# Shaping an antibody Fv against Mu-like prophage protein gp16

Target, gp16 from Betaproteobacteria: MKTTHRPALLAKVHIARKELALQDDAYRALLVQLTGKTSAKDLDEPALEKVLAHFTKCGWQPAKSTAKKHGQRPQTVKSRQAYIGKIEALLADAGRHWSYAQALASRMFGVEKLEWCDDDQVRSVMVALEIEARRHGRGR

Starting Fv: VH: QVQLVQSGAEVKKPGASVKVSCKAFGYTFTESAMHWVRQAPGQGLEWVGWILPLIDRTRYAQKFQGRVTMTRDTSISTAYMELSRLRSDDTAVYYCARPGYYTSQALASWGQGTMVTVSS VL: DIQMTQSPSSVSASVGDRVTIACQASQYIYSGLNWYQQRPGKAPQLLIYAASTLYSGVPSRFSGSGSGTDFTLTINSLQPEDFATYYCQQSLSAPFTFGGGTKLEIK

The site comprised the target's Ser106–Glu112 stretch, where a helix ran into a loop, and a helix carrying Asp120, Ser124 and Val127. Binder residues are prefixed HC (heavy chain) or LC (light chain), and all others belong to the target. Numbering is sequential along each chain.

Every structure and every effect on binding came from computational prediction, not measurement. Each design was built on, and compared with, the best one so far, called the template.

## The rim and the Arg107 contact

LC T53Y altered a CDR-L2 threonine with no lasting target contact. It was likely a wash. The variant could not be placed reliably, leaving the tyrosine's role unknown.

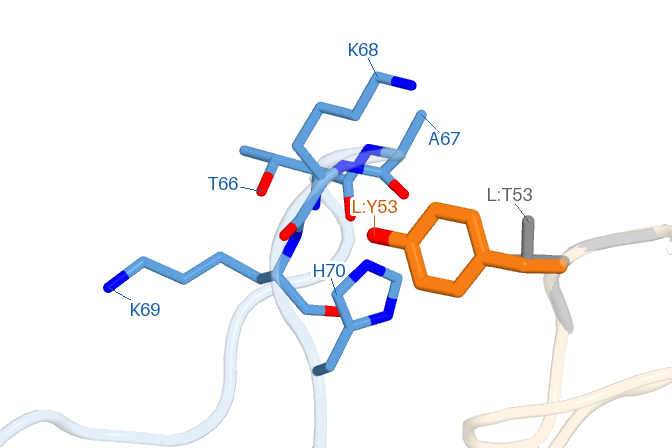
LC T53Y with target Thr66 through His70, showing the old side chain in gray, the new in orange and target residues in blue. Dashes in these pictures mark polar contacts in a single prediction; the text counts only contacts that most of the models share.

HC E31D shortened a CDR-H1 glutamate that formed a salt bridge with Arg107 and a backbone hydrogen bond with Met108. Versus the template, it was predicted to bind equally well. The aspartate kept the backbone bond, rested against Arg107 and approached the like-charged Asp25, suggesting that the salt bridge was dispensable.

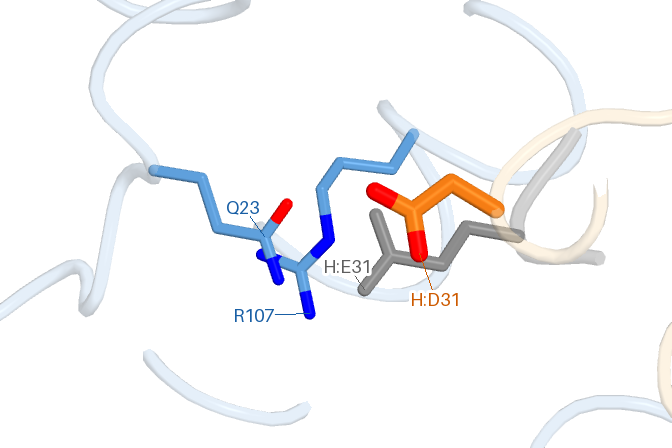
HC E31D with target Gln23 and Arg107.

LC S31Y + Y49F changed a CDR-L1 serine without a steady partner and a framework tyrosine that grazed Glu112. Computed binding came out weaker than for the template. No trustworthy pose emerged, and neither mutation could be singled out.

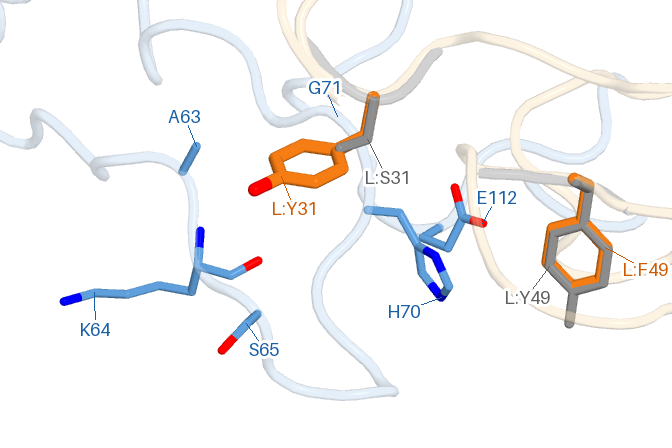
LC S31Y + Y49F with target Lys64, His70 and Glu112.

HC S32D + L54D replaced a serine hydrogen-bonded to the Arg107 backbone and a leucine lying against Ala128. The pair was predicted to be detrimental. The pose was uncertain, but carboxylates would plausibly suit neither a backbone carbonyl nor a nonpolar patch.

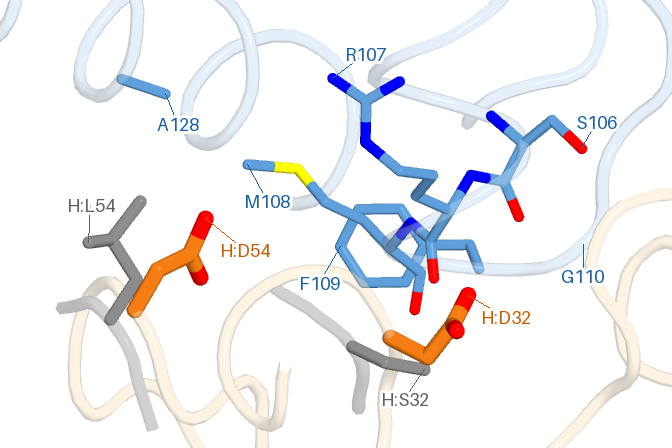
HC S32D + L54D with target Ser106 through Gly110 and Ala128.

## CDR-L3 and the central patch

LC S93W enlarged a CDR-L3 serine that had no consistent contact. It likely made little difference. The tryptophan found no steady partner either.

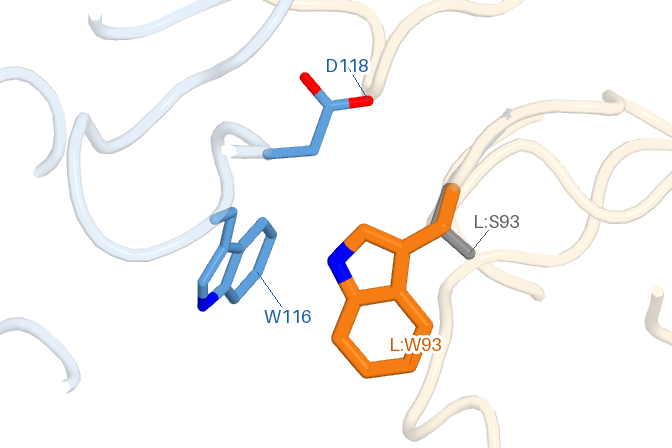
LC S93W with target Trp116 and Asp118.

HC Q105S trimmed a CDR-H3 glutamine that leaned on Val111, hydrogen-bonded to Gln121 and paired backbones with Gly110. Versus the template, it was expected to bind worse. Without a dependable pose, one could only infer that serine gave up side-chain contacts and offered nothing in return.

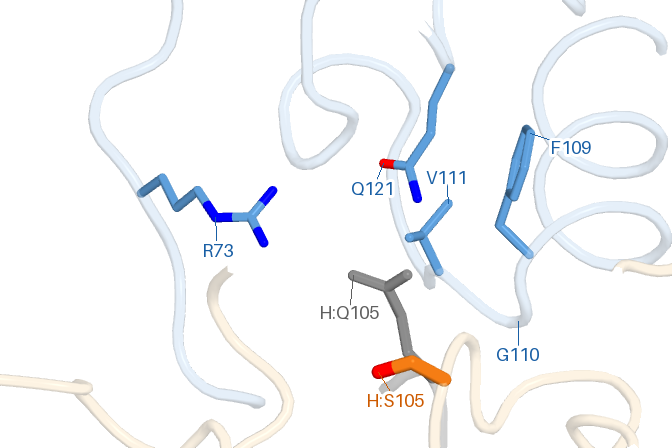
HC Q105S with target Gly110, Val111 and Gln121.

HC L52Q replaced a CDR-H2 leucine nestled against Met108 and Phe109. Modelled binding came out weaker. The new geometry was unresolved, but a polar amide probably matched these hydrophobic neighbours poorly.

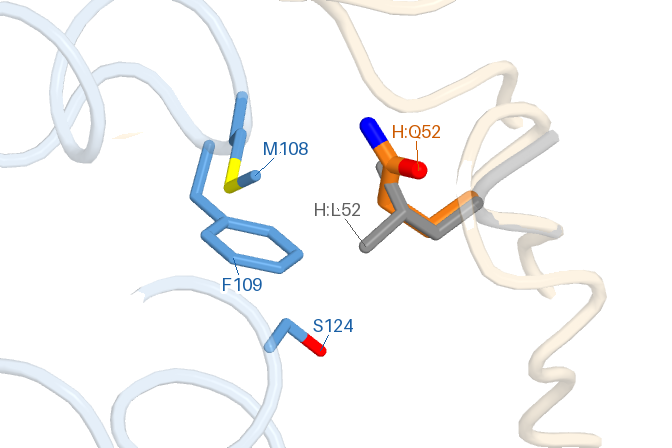
HC L52Q with target Met108, Phe109 and Ser124.

LC L92Y exchanged a CDR-L3 leucine that lacked stable contacts. It was predicted to be neutral. The tyrosine also stayed unengaged, and the starting Fv remained the template.

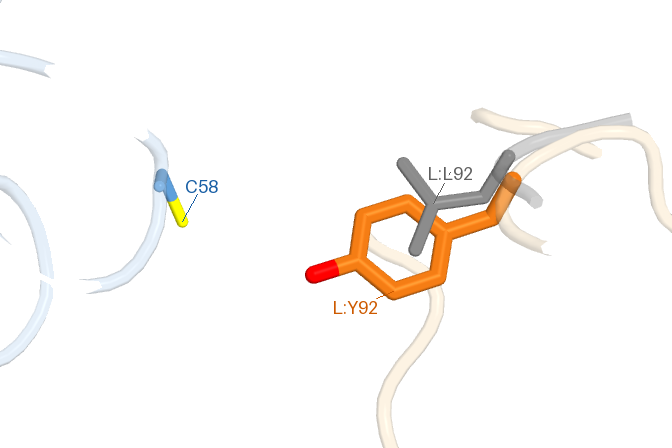
LC L92Y with target Cys58.

## The stretch from Gly110 to Trp116

LC G32R put a long side chain at a CDR-L1 position with no regular target contact. It was likely an improvement and became the template. The arginine lay against Trp116, while HC Glu31 gained a hydrogen bond to Gln23. Arginine pairs well with aromatic rings, although the benefit may have been partly indirect.

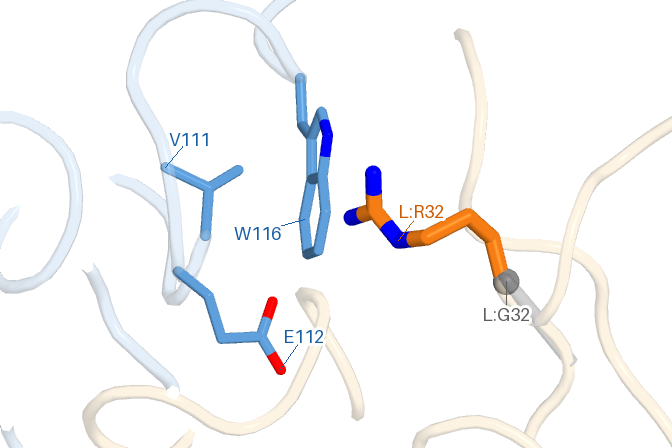
LC G32R with target Val111, Glu112 and Trp116.

HC S104T added a methyl group to a serine that paired backbones with Gly110 and held Glu112 through both backbone and hydroxyl. Versus the template, it was predicted to bind far worse. No reliable pose resulted; branching may have crowded this close approach to the target loop.

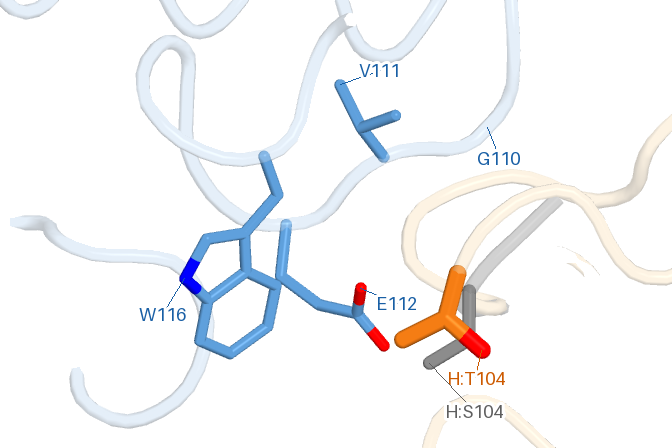
HC S104T with target Gly110, Val111, Glu112 and Trp116.

HC G100D + LC L92K introduced charges at a glycine that brushed Gly110 and a leucine that now skimmed Trp116. Computed binding came out far weaker. Aspartate may have distorted CDR-H3, but the structure was uncertain and the lysine could also have contributed.

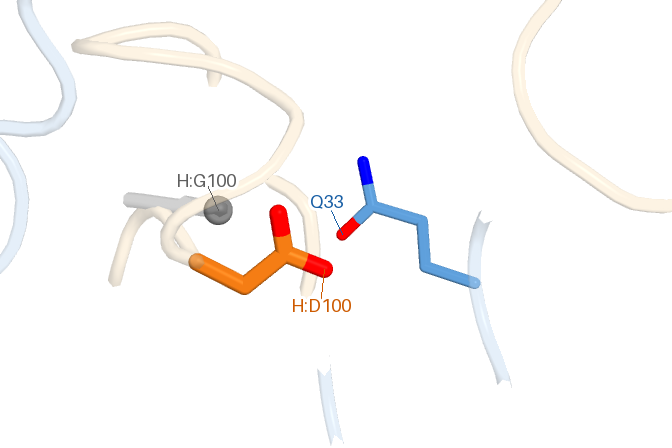
HC G100D with target Gln33.

LC R32A + F96H removed the arginine on Trp116 and a phenylalanine in marginal contact with Gln121. The pair was predicted to be neutral, and the template kept LC Arg32. Neither new residue held a contact. The Trp116 interaction therefore seemed nonessential, unless the histidine compensated in a way the contacts did not reveal.

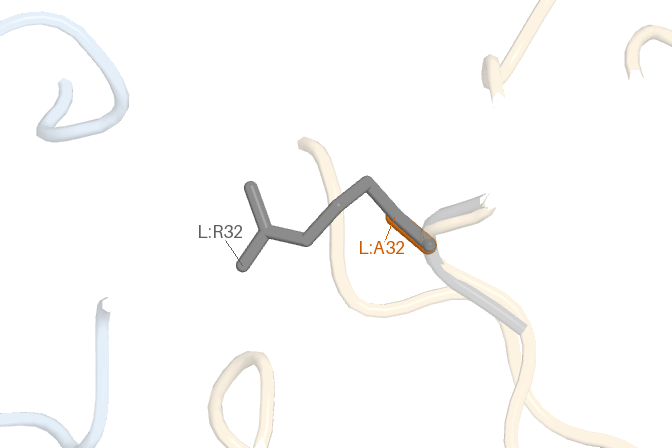
LC R32A, with no target residue near enough to draw.

## The heavy-chain loops around Phe109

HC S32R + Q105G changed the serine bonded to the Arg107 backbone and the glutamine touching Gly110, Val111 and Gln121. It was likely an improvement, and both mutations entered the template.

HC Arg32 kept the hydrogen bond and added packing against Arg107, a contact HC Tyr101 lost. HC Gly105 retained only the Gly110 backbone bond, while HC Arg59 lost its Asp118 salt bridge and settled against Asp120. The arginine's reach may have helped, or glycine may have allowed a loop shape that serine at HC 105 could not. Neither was tested alone.

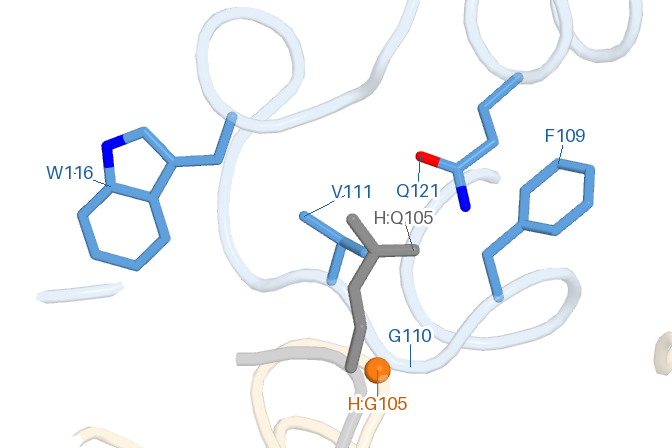
HC Q105G with target Gly110, Val111 and Gln121.

HC Y102N shrank a tyrosine that, in this template, touched Leu22, Leu30, His54, Cys58, Ser106 and Glu112, with its backbone bonded to Gln33 and Ser106. The design was predicted to bind better and became the template. The asparagine hydrogen-bonded to Ser106 and rested on Glu112. The Fv shifted, losing bonds from HC Thr28 to Asp25 and from HC Glu31 to Gln23. A compact polar fit apparently outweighed a broader footprint.

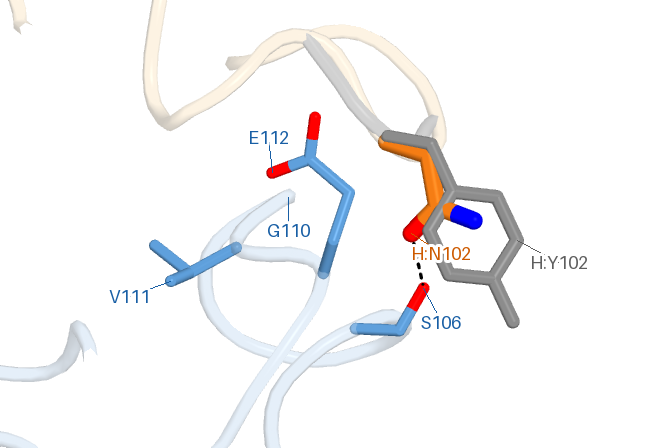
HC Y102N with target Ser106, Gly110, Val111 and Glu112.

HC P99V replaced a proline pressed against Phe109. Modelled binding came out weaker than for the template. Valine still reached Phe109, but the pose moved: HC Arg32 released Arg107, HC Ser104 lost its side-chain bond to Glu112, and HC Arg59 neared the like-charged Arg123. Proline's rigidity had probably helped position CDR-H3.

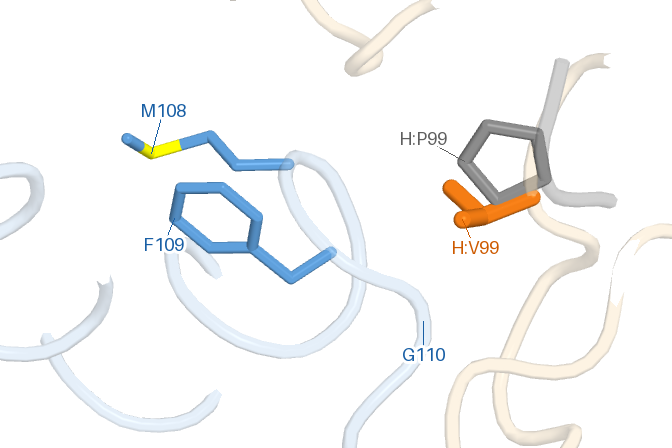
HC P99V with target Met108, Phe109 and Gly110.

HC I55H + N102S changed an isoleucine spanning Ser124, Val127, Ala128 and Ile131, and the asparagine contacting Ser106 and Glu112. The pair was predicted to be strongly detrimental. In a shifted pose, the serine kept both partners, but the histidine lost Ser124 and HC Leu52 left Phe109. HC Trp50 and HC Tyr101 gained packing, evidently too little to compensate. Histidine perhaps fitted this largely nonpolar helix face poorly, although its effect was not isolated.

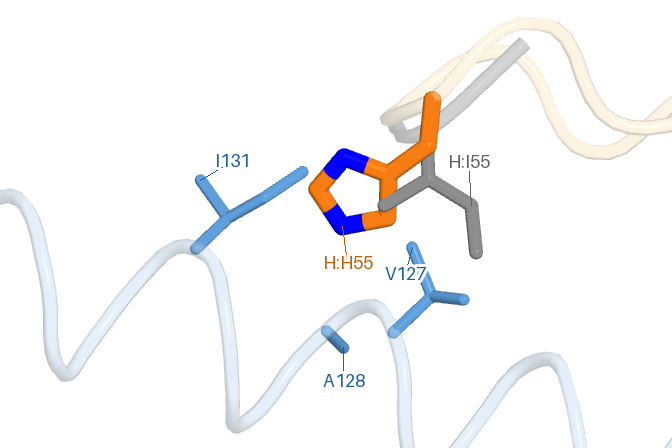
HC I55H with target Val127, Ala128 and Ile131.

## The whole interface

The best design carried HC S32R + Y102N + Q105G and LC G32R. It was predicted to bind far better than the starting Fv, with moderate confidence in its interface.

Its sequence: VH: QVQLVQSGAEVKKPGASVKVSCKAFGYTFTERAMHWVRQAPGQGLEWVGWILPLIDRTRYAQKFQGRVTMTRDTSISTAYMELSRLRSDDTAVYYCARPGYNTSGALASWGQGTMVTVSS VL: DIQMTQSPSSVSASVGDRVTIACQASQYIYSRLNWYQQRPGKAPQLLIYAASTLYSGVPSRFSGSGSGTDFTLTINSLQPEDFATYYCQQSLSAPFTFGGGTKLEIK

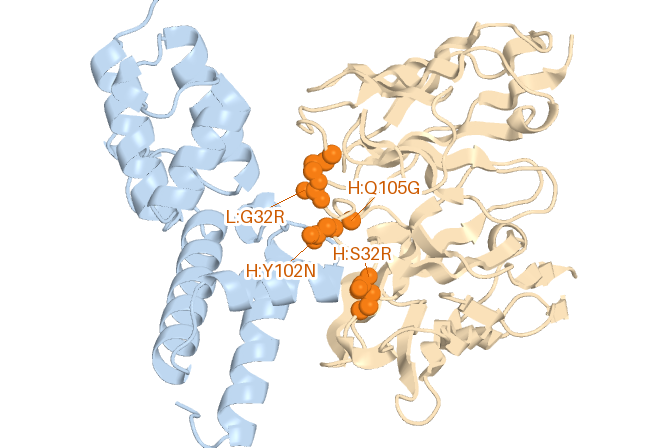
The final complex, with the target pale blue, the binder pale orange and side chains that differ from the start as orange spheres.

The predictions favored a hydrophobic cradle for Met108 and Phe109, formed by HC Ala33, HC Trp50, HC Leu52 and HC Pro99, with aliphatic HC Ile55 on the Val127 helix. Alongside it, the backbone of HC 103–105 held Gly110. The preferred residues there were compact: unbranched HC Ser104 for Glu112, polar HC Asn102 for Ser106, and HC Gly105 when paired with HC Arg32 on Arg107. Arginine was also favored over glycine at LC 32, where it ended up hydrogen-bonded to the Trp116 backbone.

The predictions argued against a polar amide at HC 52, branching at HC 104, valine at HC 99 and serine at HC 105. Paired mutations also cast suspicion on aspartate at HC 32, 54 or 100 and on histidine at HC 55. Large aromatics at unengaged light-chain positions brought no predicted gain.